# Designing a minibinder for a ferredoxin-type domain

The target is a bacterial 4Fe-4S ferredoxin-type domain-containing protein.

Target sequence: MKGHIIIDRELCKECHLCIHACKKGLITPSNAYNSRGYRPVCFKEEGDECTGCTLCAIACPDIAIEVYRE

Starting binder: SEEEELDEIAELVQEFLKLVKKILKSLSDSEKAKEIREFFKEAHKELVKFLSSGDYEKAKNFIKNKIKKIKEILKELR

Co-folded model of the target and the binder:
């Protein structure tokens, strides 16, 4: 199963729970700020390592992550 | 198999997330939206617990129940 995610940069509040939830280590902190002063996380798109497991999305308390599965 | 179980759970989680986002869009900034976000946070805690213990049957039943609940809330808003 292959997947990818879309992170809503404006909803992210920099809690990093999704980083810990991703078993493949595909989510990292960023240095860019959103309009609310948080640094949203980033998804590593190269390599197609994402399986679409949805653990990152369910871990986000702000519901900032959408998962797309093939 | 374990792969099939996780795949089914992922499909259910996607449905749940879609419904929660739909409700939150219709509620915007209301006290009800806060209740929905708390409902989601509780679902997250339980689902992670079941998945970490490998209890996939409980995880599936749990998320199906949450989907049912969120659909009922959506009907009340119409």
């Amino acid at each position: 199963m292959k997947g990818h995610i879309i992170i809503d940069r404006e909803l992210c509040k920099e809690c990093h729970l999704c980083i810990h939830a991703c078993k493949k280590g595909l989510i990292t902190p960023s240095n860019a700020y959103n309009s609310r002063g948080y640094r949203p996380v980033c998804f590593k798109e190269e390599g197609d390592e994402c399986t679409g497991c949805t653990l990152c999305a369910i871990a986000c308390p702000d519901i900032a992550i959408e998962v797309y599965r093939e | 198999s374990e792969e099939e179980e996780l795949d089914e759970i992922a499909e259910l989680v996607q449905e749940f997330l879609k419904l929660v986002k739909k409700i939150l869009k219709s509620l915007s900034d209301s006290e009800k939206a806060k209740e929905i976000r708390e409902f989601f946070k509780e679902a997250h805690k339980e689902l992670v617990k079941f998945l970490s213990s490998g209890d996939y049957e409980k995880a599936k039943n749990f998320i199906k129940n949450k989907i049912k609940k969120i659909k009922e809330i959506l009907k009340e808003l119409r």

Every structure and every effect on binding here is computed rather than measured.

## A10I/F16W/L17Y/K41W

We begin by enlarging four binder residues. Ala10 rests against the target's Arg69, Phe16 against its Ile58, Leu17 against its Ala57 and Ile58, and Lys41 against its Pro61. Together, the changes are predicted to diminish binding. No reliable bound arrangement emerges, perhaps because the added bulk crowds the interface.

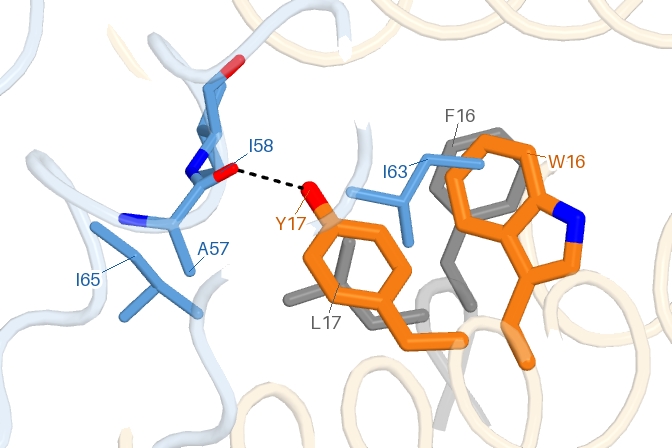
L17Y and F16W near target Ala57, Ile58 and Ile63, with old side chains gray, new ones orange and target residues blue. Only one of the repeated predictions is pictured each time, with dashes for its possible hydrogen bonds; some don't hold up in repeat predictions, and the text doesn't count them.

## D7L/A10G/Q14H/H44T

Back in the starting binder, Asp7 makes a salt bridge and a backbone hydrogen bond with target Arg69, which Ala10 also touches. Gln14 meets target Thr54, and His44 meets target Ile58 and Ala59. This design is less likely to bind, by the model, and its placement is uncertain. Losing a charge pair and putting glycine in a helix could both contribute.

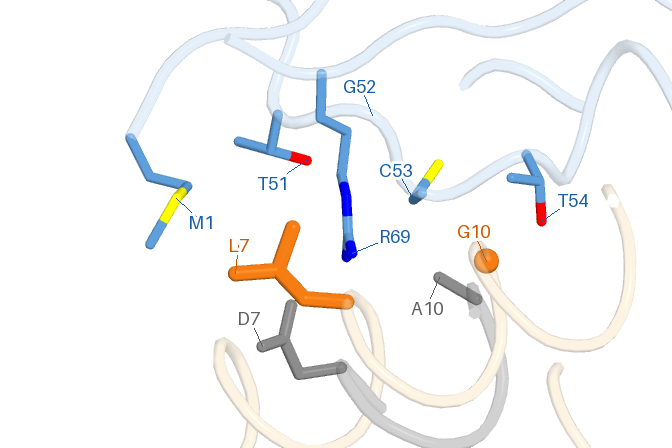
D7L and A10G near target Gly52, Thr54 and Arg69.

## D7E/F16L/F40V/L47W

Now Asp7, the partner of target Arg69, grows longer. We also replace the binder's Phe16, Phe40 and Leu47, which surround target Ile58, with Phe40 reaching target Ile63 too. The prediction is diminished binding. There is no dependable complex to inspect, but the resized hydrophobic side chains may fit poorly.

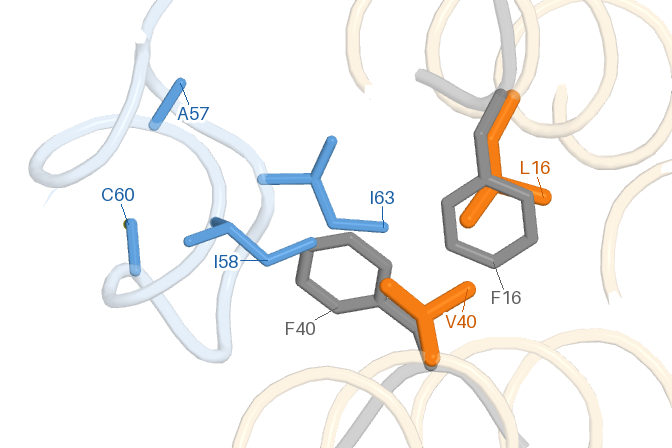
F40V and F16L, laid onto the earlier design's pose, near target Ile58 and Ile63.

## F16M

What if only Phe16 changes, where it leans on target Ile58? Predicted binding stays about level. Methionine keeps that contact, suggesting that a ring is dispensable here, although binder Asp7 loses its hydrogen bond. We keep the starting design.

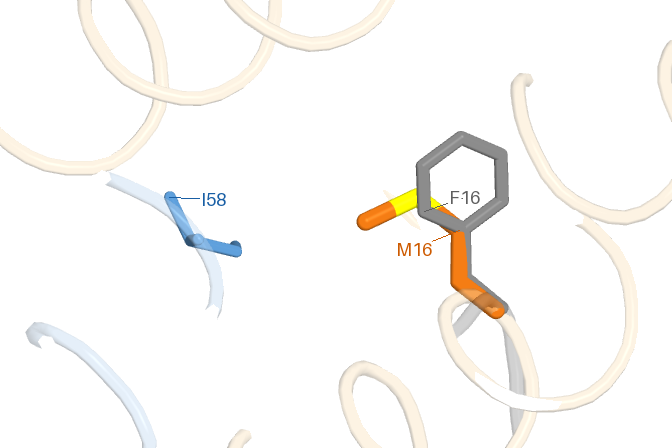
F16M beside target Ile58.

## A10Q/K41G

Next, Ala10, against target Arg69, becomes larger and polar, while Lys41, against target Pro61, loses its side chain. By the model, binding is less likely, and the binder cannot be placed with confidence. Crowding at position 10 or a glycine-loosened second helix might be responsible.

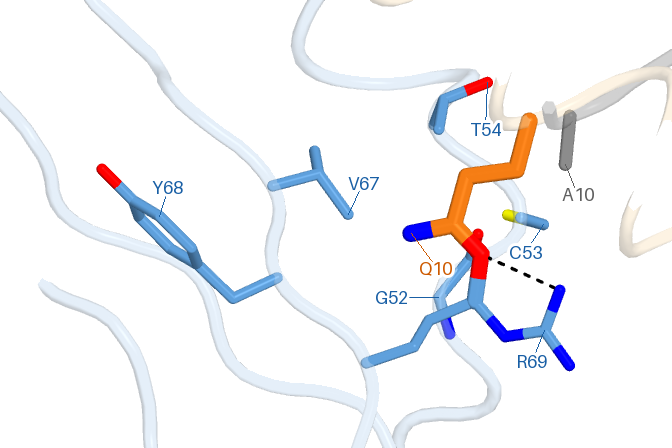
A10Q near target Cys53, Thr54 and Arg69.

## A10V/V13I/F40V/H44F

On the binder's first helix, Ala10 touches target Arg69, and Val13 touches target Thr54 and Ile58. On the second, Phe40 and His44 flank that same isoleucine. The design comes out about as likely to bind as the start, and is set aside. Val10 adds target Thr54, but Ile13 and Phe44 retain only target Ile58, and Val40 has no steady partner. Gains and losses may cancel.

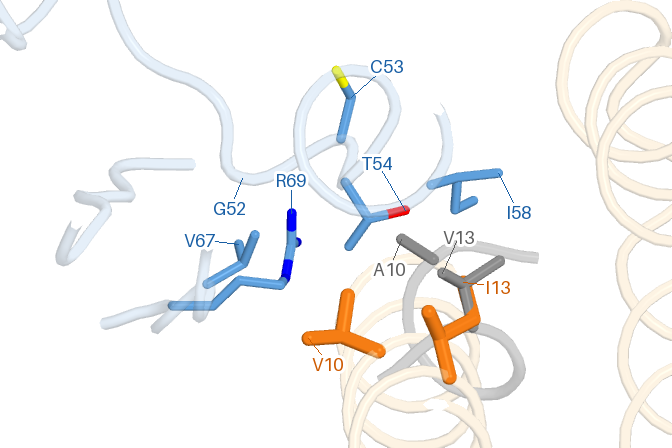
A10V and V13I near target Thr54, Ile58 and Arg69.

## H44R

Take His44 alone, lying against target Ile58 and Ala59, and make it arginine. This is predicted to boost binding greatly, giving us a new best design so far.

Arg44 keeps target Ile58 and reaches Pro61, and the binder shifts. Its Glu3 and Leu6 now engage target Arg69, and its Gln14 meets target Glu66, although the salt bridges from binder Glu11 and Lys21 disappear. Arginine's long, flexible chain plausibly spans this patch better and lets both helices settle differently.

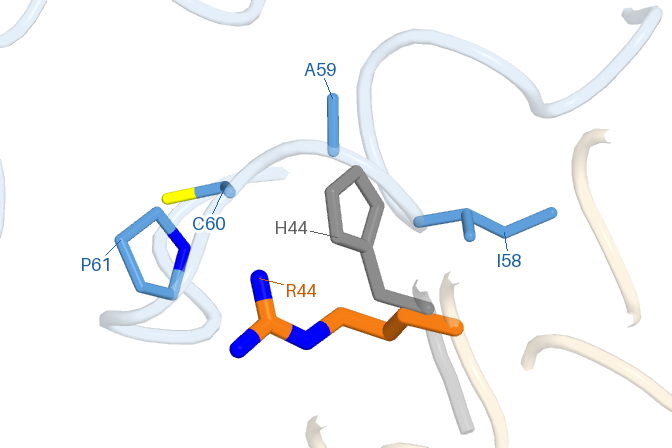
H44R beside target Ile58, Ala59, Cys60 and Pro61.

## A10V/V13I/Q14A/R44F

Working from H44R, we enlarge Ala10, by target Arg69, and Val13, by target Thr54 and Ile58. We trim Gln14, which hydrogen-bonds to the backbone of target Val67, and replace Arg44, on target Ile58 and Pro61. The model finds this design far less likely to bind. The binder moves, Ala14 only grazes the target, and Phe44 misses target Pro61. Giving up arginine is probably part of the cost.

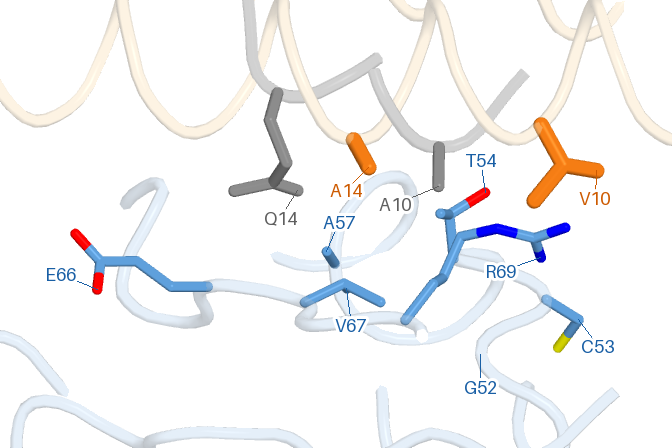
A10V and Q14A near target Cys53, Glu66, Val67 and Arg69.

## A10S/V13H/L17F/S52E

Again we start from H44R. Ala10 contacts target Arg69, Val13 target Thr54 and Ile58, and Leu17 target Ala57, while Ser52 just brushes target Lys23 and Leu55. These changes are predicted to diminish binding sharply. No trustworthy arrangement remains, so we can only suspect that polar histidine suits Val13's hydrophobic site badly.

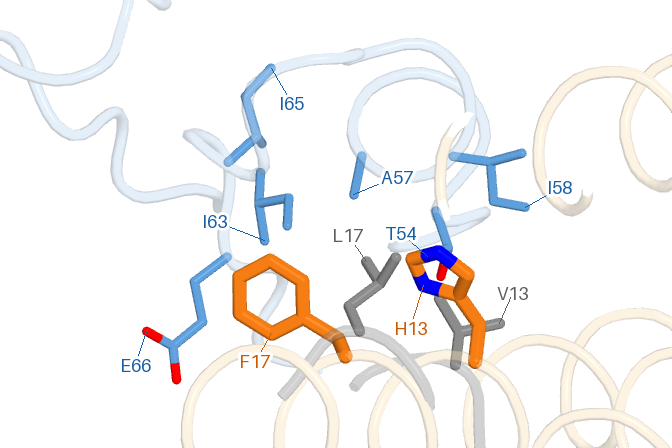
L17F and V13H near target Thr54, Ala57 and Ile58.

## F40W

Consider Phe40, on target Pro61 and Ile63. Swapping in tryptophan leaves predicted binding essentially unchanged. Trp40 adds target Ile58 and a hydrogen bond to the backbone of target Cys60, but the binder shifts, and its Glu3 and Leu6 lose interactions with target Arg69. That looks like an even trade, and H44R remains the best design so far.

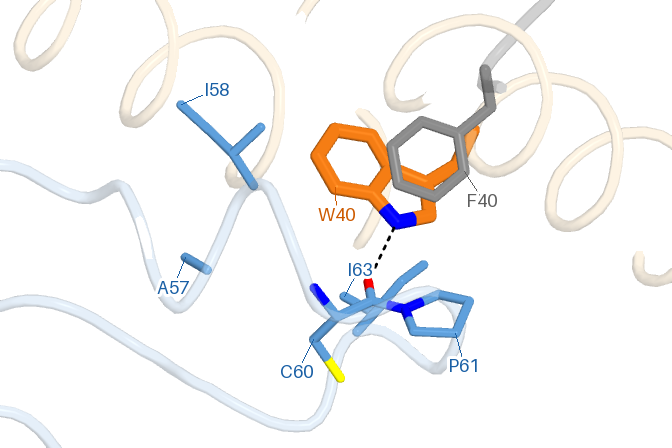
F40W beside target Ile58, Cys60, Pro61 and Ile63.

## L6M/L17I

Here we replace two binder leucines: Leu6, against target Arg69, and Leu17, against target Ala57. Binding becomes less likely, by the model. Ile17 keeps its partner, but Met6 makes no lasting contact, and binder Val20 leaves target Ile63. Other contacts form, so the cause is unclear.

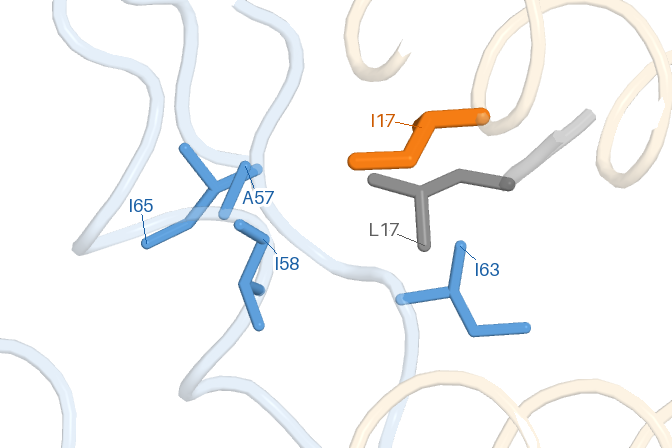
L17I near target Ala57, Ile58 and Ile63.

## E3F/Q14M/R44F/V48Y

In the H44R binder, Glu3 pairs with target Arg69, Gln14 meets target Glu66 and Val67, and Arg44 and Val48 both touch target Ile58. Replacing all four is predicted to diminish binding greatly. Tyr48 spreads onto target Ala21 and Leu55, and Met14 lies on target Val67 and Arg69. However, Phe3 finds no partner and Phe44 lacks the contact with target Pro61, losses that may outweigh the new packing.

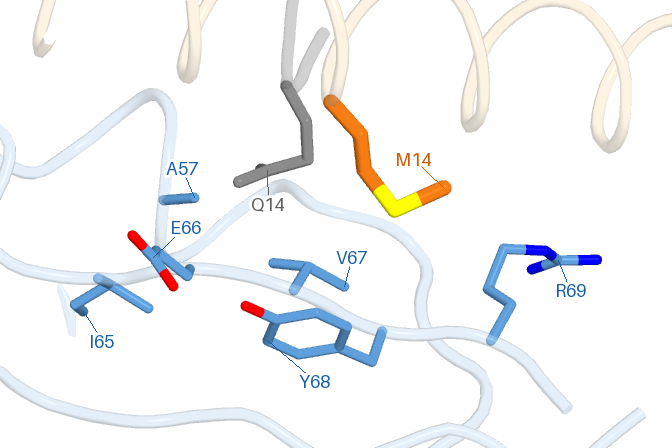
Q14M near target Glu66, Val67 and Arg69.

## A10T/Q14K

Now Ala10, against target Arg69, becomes threonine, and Gln14, hydrogen-bonded to target Val67, becomes lysine. This design is more likely to bind, by the model, and both changes carry forward. Thr10 hydrogen-bonds to the backbone of target Gly52 and nestles among the target's Thr54, Val67 and Arg69. Lys14 only skims the surface. The contacts point to threonine's compact shape and hydroxyl group, though neither change is tested alone.

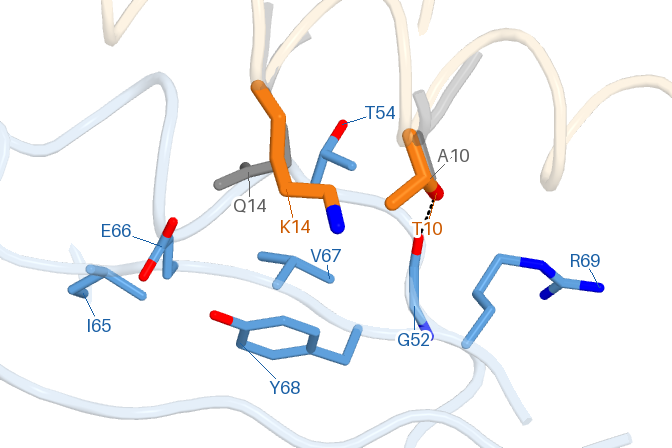
A10T and Q14K near target Gly52, Thr54, Val67 and Arg69.

## T10A/K14I/F40W/V48M

From there, Thr10, bonded to target Gly52, returns to alanine. We also replace Phe40, on target Pro61 and Ile63, and two lightly engaged residues: Lys14, near target Val67, and Val48, near target Ile58. The combination is predicted to boost binding and becomes the best design so far.

Ala10 keeps only target Arg69, but Ile14 covers target Thr54, Val67 and Arg69. Trp40 again bonds to the backbone of target Cys60, and Met48 settles on target Ile58 and Ala59. Binder Glu11 and Lys21 regain their salt bridges. Since F40W alone makes little difference, the benefit may come from fuller hydrophobic packing across both helices.

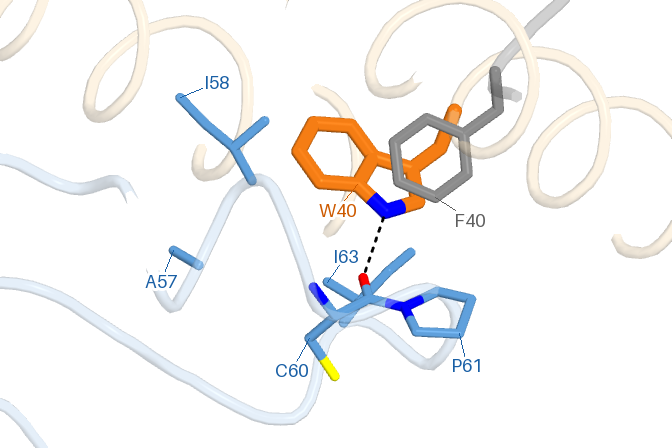
F40W near target Ala57, Ile58, Cys60, Pro61 and Ile63.

## A10Y/E11D/V13I/I14V

On this binder, Ala10, Glu11 and Ile14 all engage target Arg69, while Val13 sits on target Thr54 and Ile58. With these four changes, binding is far less likely, by the model. Asp11 keeps the salt bridge and Tyr10 adds target Cys53, but Ile13 loses target Ile58 and Val14 loses target Thr54. Perhaps the bulky tyrosine disturbs how the helix sits.

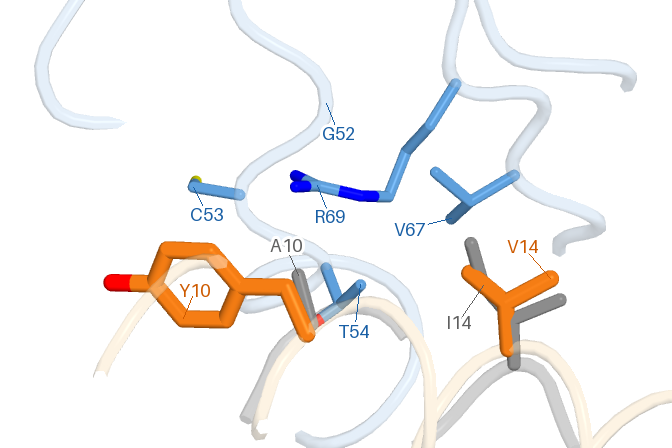
A10Y and I14V near target Cys53, Thr54, Val67 and Arg69.

## A10L/V13I

Returning to the best design so far, we enlarge only Ala10, on target Arg69, and Val13, on target Thr54 and Ile58. The pair is predicted to diminish binding steeply. Yet Leu10 adds target Cys53 and Thr54, and Ile13 keeps both partners. The contacts do not explain this result, though overfilling a tight space is one possibility.

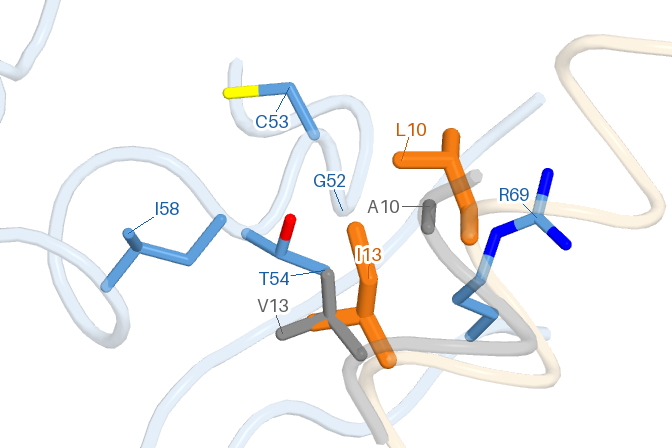
A10L and V13I near target Cys53, Thr54, Ile58 and Arg69.

## E35K

Leaving that pair behind, we reverse the charge of Glu35, a second-helix residue with no stable target contact. Predicted binding hardly moves, and the change is not kept. Lys35 has no steady partner either, which probably explains why.

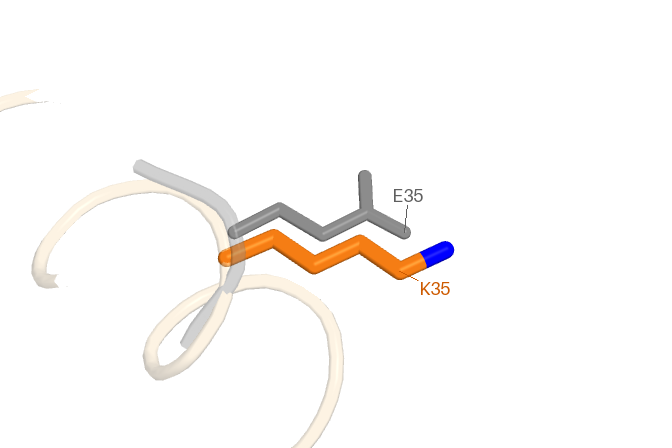
E35K, with no target residue close enough to be drawn.

## The resulting design

The best design overall comes from the T10A/K14I/F40W/V48M step. It differs from the start by Q14I/F40W/H44R/V48M and is far more likely to bind, by the model, with a confidently predicted interface.

Final binder: SEEEELDEIAELVIEFLKLVKKILKSLSDSEKAKEIREFWKEARKELMKFLSSGDYEKAKNFIKNKIKKIKEILKELR

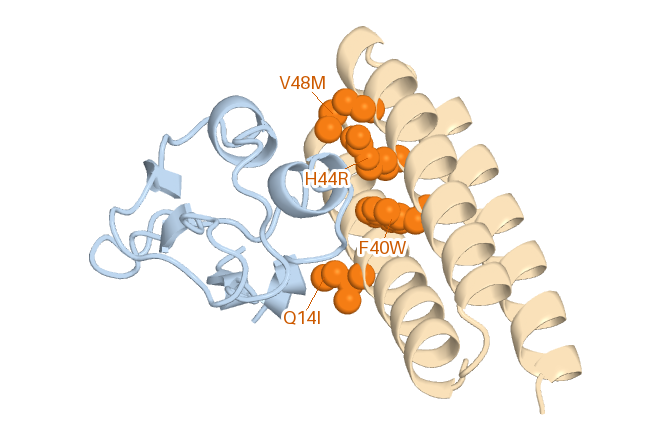
The whole final complex, with the target pale blue, the binder pale orange and side chains that differ from the start as orange spheres.

## What this target wants from a binder

The predictions favor hydrophobic cover over the target's Ile58, Pro61 and Ile63. The clearest preference is arginine at binder position 44, which in the final design lies across target Ile58 and Pro61 and hydrogen-bonds to the backbone of target Ala59. An aromatic residue at binder position 40, along with Lys41, Leu47 and Met48, completes that cover. Trp40 and Met48 are favored only as part of a combination.

On the first helix, the predictions favor compact residues: alanine or threonine at 10 and valine at 13. Isoleucine at 14, also supported only in combination, packs against target Thr54 and Val67. Complementary charges flank these positions, with binder Asp7 and Glu11 pairing with target Arg69, and binder Lys21 with target Glu66.

The model suggests avoiding phenylalanine in place of Arg44, large side chains at 10, and glycine within the contact helices, although each warning comes from designs with several changes. Extra contacts alone are a poor guide to predicted binding.